# Varying a minibinder against an integrase catalytic subunit

The target was the integrase catalytic subunit of Rhodopirellula baltica, or possibly one domain of it. The site lay near its C-terminal end, where a helix and the following loop faced the two helices of a 78-residue minibinder.

Target sequence: MDRHHPIRKAMRRSGRRNRKQKPGFIRKQAADRVSIHDRPKVASNRKRVGDWELDLVVCKKSTGYLVTAVDRKTGYTLVGRCKKKSSRLVMDTIRAMFSKVPKKYIKTMTFDNGTEFFYHPLLSTWFKVKVFFADPYCSGQRGTNENTNGLLRQYFPKGVDYGSISWQQVRKAAMLLNLRPRKRHGYQTPASLFQ

Starting binder: SKEKMRAAEKFVKKFKKDYGKLQRRMLRKQLRDLAKEAREEGSEAAAKEAIQLAKEAKAELKKFRDEMVAGIREEAKQ

In silico complex, binder last:
Amino acid sequence: MDRHHPIRKAMRRSGRRNRKQKPGFIRKQAADRVSIHDRPKVASNRKRVGDWELDLVVCKKSTGYLVTAVDRKTGYTLVGRCKKKSSRLVMDTIRAMFSKVPKKYIKTMTFDNGTEFFYHPLLSTWFKVKVFFADPYCSGQRGTNENTNGLLRQYFPKGVDYGSISWQQVRKAAMLLNLRPRKRHGYQTPASLFQ
Amino acid sequence: SKEKMRAAEKFVKKFKKDYGKLQRRMLRKQLRDLAKEAREEGSEAAAKEAIQLAKEAKAELKKFRDEMVAGIREEAKQ
Repeated sequence: MDRHHPIRKAMRRSGRRNRKQKPGFIRKQAADRVSIHDRPKVASNRKRVGDWELDLVVCKKSTGYLVTAVDRKTGYTLVGRCKKKSSRLVMDTIRAMFSKVPKKYIKTMTFDNGTEFFYHPLLSTWFKVKVFFADPYCSGQRGTNENTNGLLRQYFPKGVDYGSISWQQVRKAAMLLNLRPRKRHGYQTPASLFQ
Repeated sequence: SKEKMRAAEKFVKKFKKDYGKLQRRMLRKQLRDLAKEAREEGSEAAAKEAIQLAKEAKAELKKFRDEMVAGIREEAKQ
């Protein structure tokens, strides 16, 4: 049950969310966040490479986390492992995930409105990327991540301890996602389209 | 229809060829990167894990190909 509320999603809502976030805390987070409604039309229309949707994927035990980044045009996926749901560690994980991506393919990043993204300005400093946030409690605004998370769950179900996943397992899963033929792309793969 | 089935089999042959080339190229690159990291760590356990994960990846990529071929053929039967 990762939905929620406040934002969650993914997170839990973190964890839910649910009982974990307060209105004032949500408002403080939103004070420096640019709305998804201000995202360039080309990113929203999936017309170019370099517009990423990012998400934090949690297991039931909250013992570790996966960070995903999916290019909206191609479905090309980066995956990182993060031991804790802390904003700085999440940002460091994202930095590592994008370390070999050419800067011309790092144009925008869109997140849900979770507290784990508090330090998002670091991303703009490191990559000169524009960062956007989905509306609170509107999980449907990021449908690309939903498809990718479903596929990722085949390799890492929610019952698995995400803290025990090796980096080699993460790289294997990302490769398999990127070499999976997609019917919507005429049976082409994200890897062939991202090149 | 028989025309649909002939077109589907022509597409299947092209898909297998194109996907096979992509699969071999990307798997070879991934294995080189994993082997390099295992050597830099100096860990025999890391090297064994990389080999095992590569075998699993090869099997899964074959499964993806077979699923797509089956899907193409199923659509042609309608």

All structures and binding changes described here were computed, and none was confirmed by measurement. Each variant was compared with the parent sequence, meaning the best design so far. Residues numbered above 78 belong to the target.

## 1. E56→Y

With E56→Y, the complex was predicted to form less readily. E56, on the binder's second helix, had formed a salt bridge with target K172. Tyrosine removed the charge and added bulk, but the variant could not be placed reliably on the target, leaving its contacts unknown.

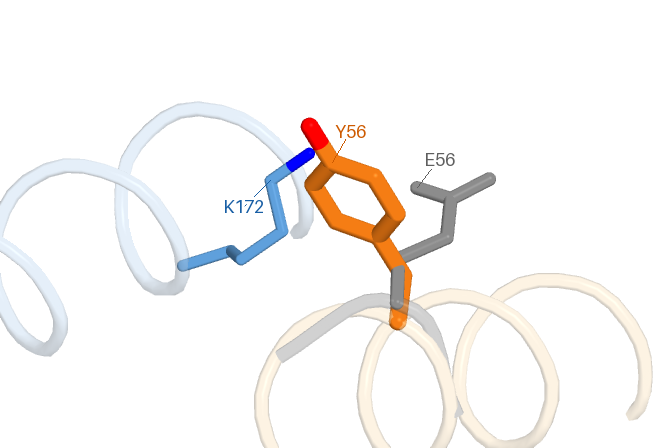
E56→Y is shown with target K172, the old side chain in gray, the new in orange and the target residue in blue. Only one of the repeated predictions is pictured each time, with dashes for its possible hydrogen bonds; the description keeps to bonds found in a majority of the models.

## 2. E37→F

For E37→F, predicted binding was flat. This first-helix position traded a salt bridge with target R171 for packing against W167. Binder D33 paired with R171 instead, which may have offset the loss.

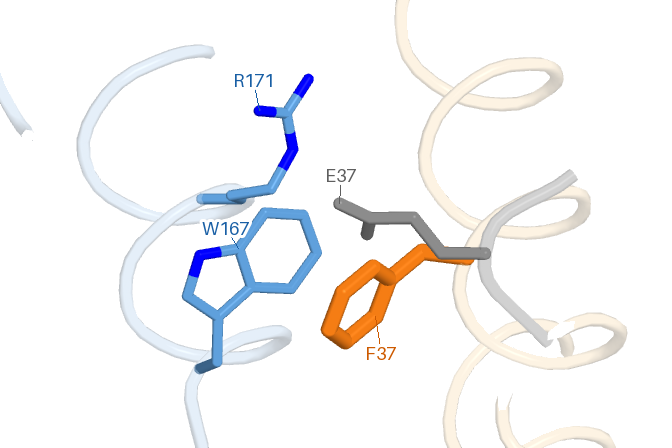
E37→F is shown with target W167 and R171.

## 3. F11→S

F11→S was expected to hinder binding. F11, early in the first helix, had rested against target Y187. The small, polar serine made no lasting contact, and binder F15 also lost its contact with Y187, suggesting that a nonpolar cluster had loosened.

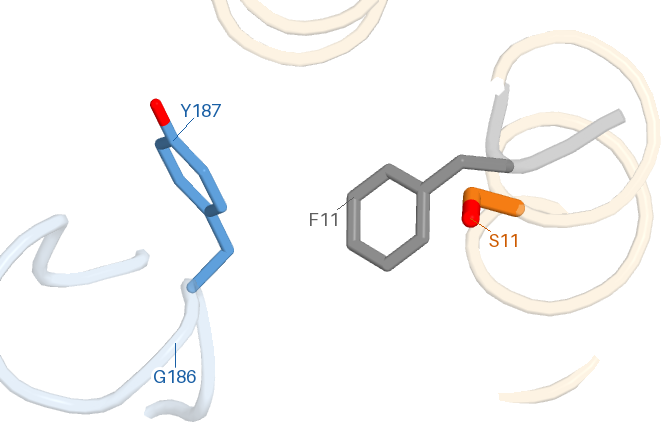
F11→S is shown with target G186 and Y187.

## 4. Y19→S

The Y19→S variant gave a predicted affinity loss. From the first helix, Y19 had hydrogen-bonded to the backbone of target L179 and packed against P181 and T189. Serine was probably too short to do the same, although no dependable bound structure emerged to show this.

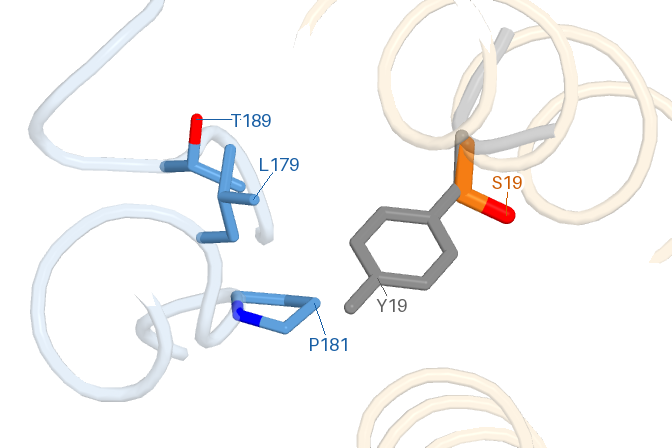
Y19→S is shown with target L179, P181 and T189.

## 5. E56→F

Carrying E56→F, the binder was modelled to bind more loosely. Phenylalanine lay against target Y155 and L176 in place of the salt bridge to K172. As with tyrosine, an aromatic ring appeared to be a poor exchange for glutamate.

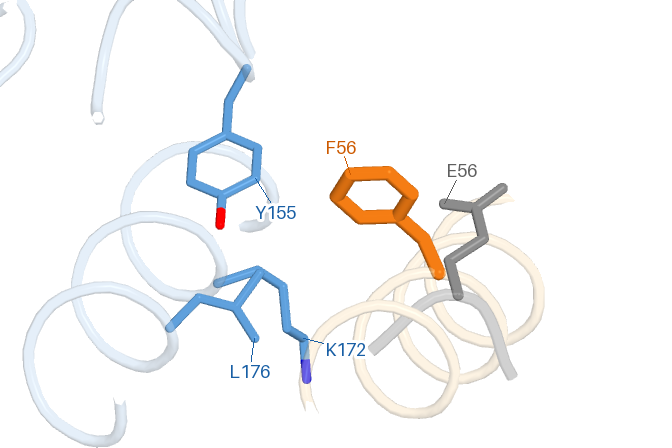
E56→F is shown with target Y155, K172 and L176.

## 6. F64→W

After F64→W, the binder was predicted to hold on about as tightly as the parent sequence. On the second helix, tryptophan kept the contacts with target L176 and R180 and exchanged P181 for Y155. The larger ring seemed to shift the packing without improving it.

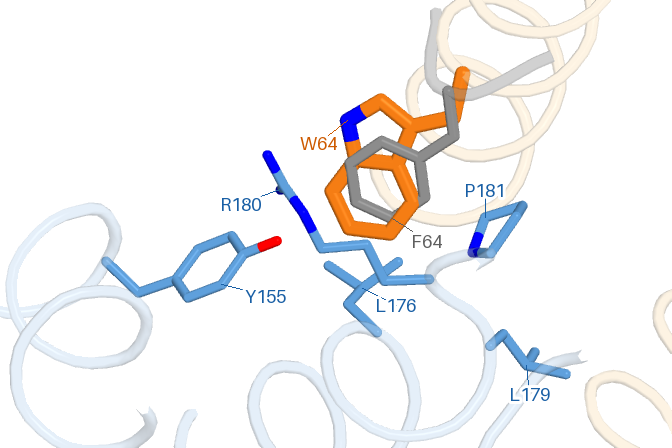
F64→W is shown with target Y155, L176, L179, R180 and P181.

## 7. F15→Y

With F15→Y, the complex was expected to form about as readily. F15, on the first helix, had packed against target P181 and Y187, whereas tyrosine only grazed these and T189. Binder F11, Y19 and L22 lost contacts while F64 and E75 gained some, perhaps balancing out.

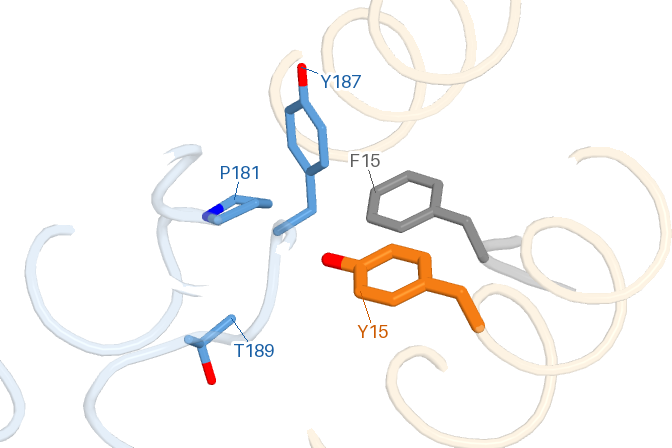
F15→Y is shown with target P181, Y187 and T189.

## 8. L22→Y

The computed call for L22→Y was essentially unchanged binding. Tyrosine preserved this first-helix position's packing against target L179 and T189, reached S192, and hydrogen-bonded to T189 and the S192 backbone. Such bonds often replace bonds to water, which may explain the lack of gain.

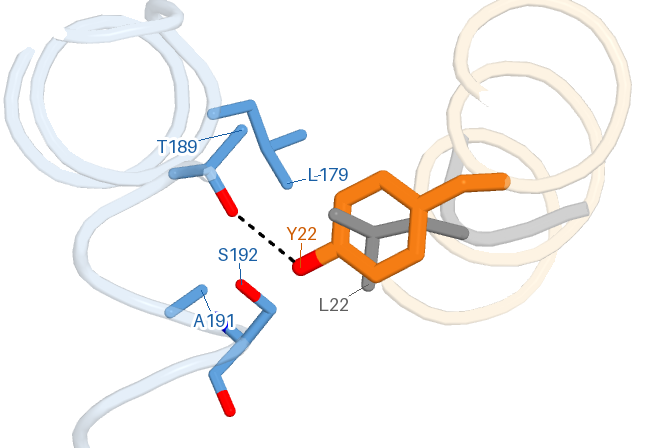
L22→Y is shown with target L179, T189, A191 and S192.

## 9. E49→R

E49→R was predicted to be binding-neutral. E49, on the second helix, had hydrogen-bonded to target S166 and touched Q168. Arginine met P181 and T189 instead, with the whole binder docked differently, so the result said little about arginine at the original spot.

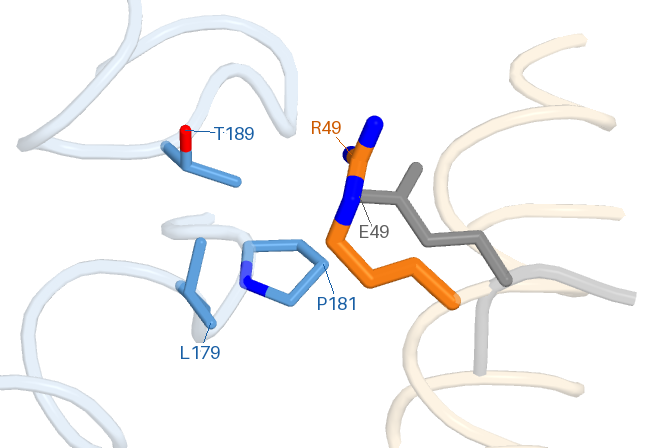
E49→R is shown with target L179, P181 and T189, the old binder superimposed on the new pose.

## 10. F11→I

The F11→I variant came out near parity in predicted affinity. As with serine, binder positions 11 and 15 both lost contact with target Y187, so those losses could not alone explain serine's result. Isoleucine may have preserved nonpolar packing within the binder.

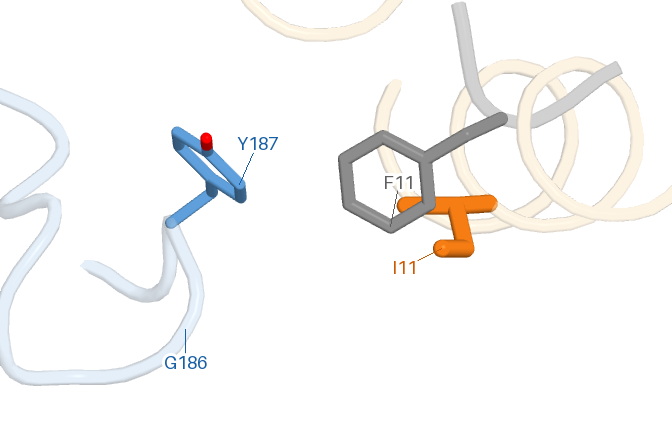
F11→I is shown with target G186 and Y187.

## 11. M68→A

Once it carried M68→A, the binder was modelled to bind far more tightly. Alanine, on the second helix, still touched target P181 and Y187, while binder E75 gained packing against K183 and Y187 and a hydrogen bond to Y187. Trimming the long methionine plausibly let the helix settle against the target's loop. This variant became the parent sequence.

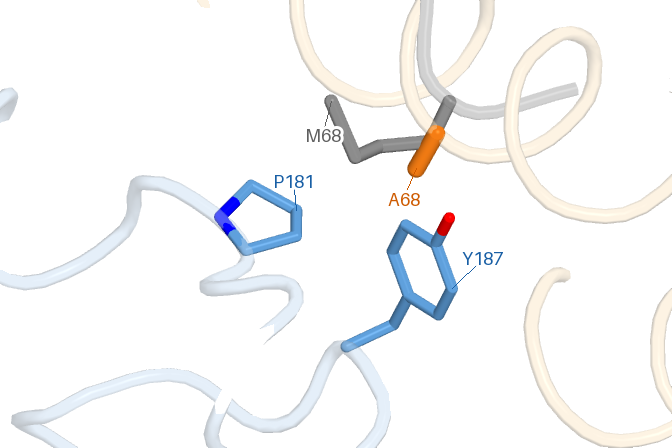
M68→A is shown with target P181 and Y187.

## 12. L53→P

After L53→P, the binder was expected to hold on more loosely than the parent sequence. L53 had contacted target Q168 and K172. Proline kept only K172, and binder L34 also lost Q168. Lacking a backbone amide hydrogen, proline probably distorted the second helix.

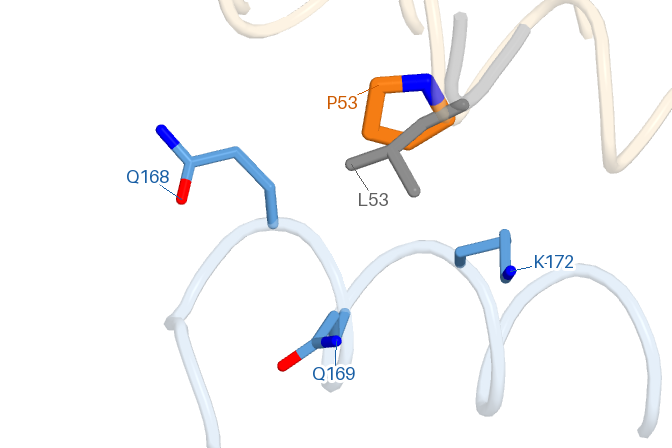
L53→P is shown with target Q168, Q169 and K172.

## 13. Y19→H

With Y19→H, the complex was predicted to form about as readily. Histidine lost the packing against target P181 and T189 but kept the hydrogen bond to the L179 backbone, amid gains and losses elsewhere. Set beside serine, this suggested that reaching that backbone mattered.

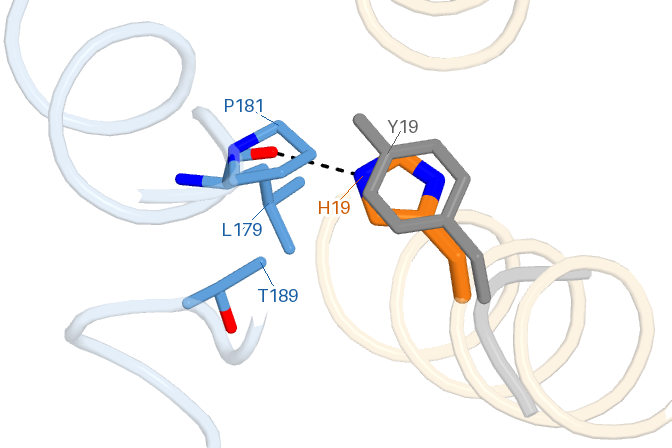
Y19→H is shown with target L179, P181 and T189.

## 14. A35→L

For A35→L, predicted binding was up. Neither residue at this first-helix position made steady contact with the target. However, binder L27 now met target M175, and binder Q30 packed against R171 and hydrogen-bonded to its backbone, while E37 lost a contact with W167. Leucine may have acted indirectly, by adjusting how the binder's helices sat. The mutation joined M68→A in the parent sequence.

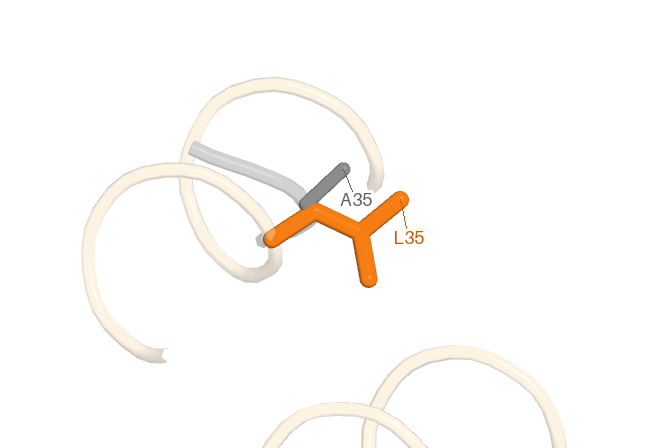
A35→L is shown with no target residue near enough to draw.

## 15. E56→K

E56→K was computed to be binding-neutral. The salt bridge disappeared, and lysine only brushed target K172. Losing that bridge therefore seemed insufficient to explain the aromatic variants, and position 56 may simply have preferred a flexible, polar side chain.

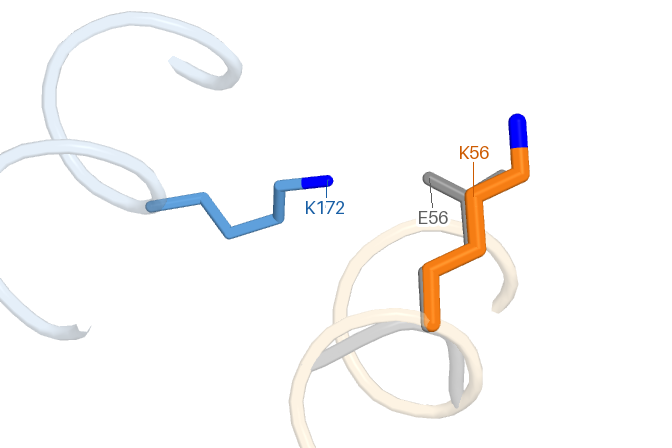
E56→K is shown with target K172.

## What the predictions favored

The best design was M68→A + A35→L, with a confidently modelled interface and far better predicted binding than the start.

Final binder: SKEKMRAAEKFVKKFKKDYGKLQRRMLRKQLRDLLKEAREEGSEAAAKEAIQLAKEAKAELKKFRDEAVAGIREEAKQ

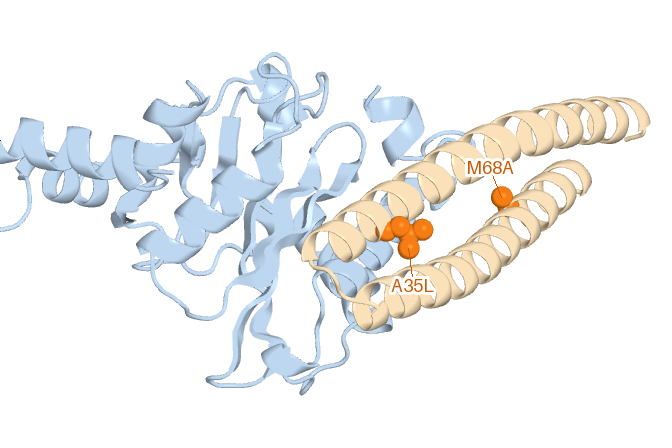
The final complex is shown with the target pale blue, the binder pale orange and the mutated side chains as orange spheres.

The predictions favored a nonpolar center, with binder L22, M26, L61 and F64 covering the patch around target L176, L179 and P181, and F15 and I72 meeting Y187. They preferred a small alanine at binder position 68, leucine at 35 away from direct contact, a sizeable nonpolar residue at 11, and a ring at 19 able to hydrogen-bond to the target backbone.

Binder E37, E56 and E75 paired with target R171, K172 and K183, although the first two bridges could be lost without predicted cost. The changes to avoid, by these predictions, were serine at 11 or 19, phenylalanine or tyrosine at 56, and proline at 53.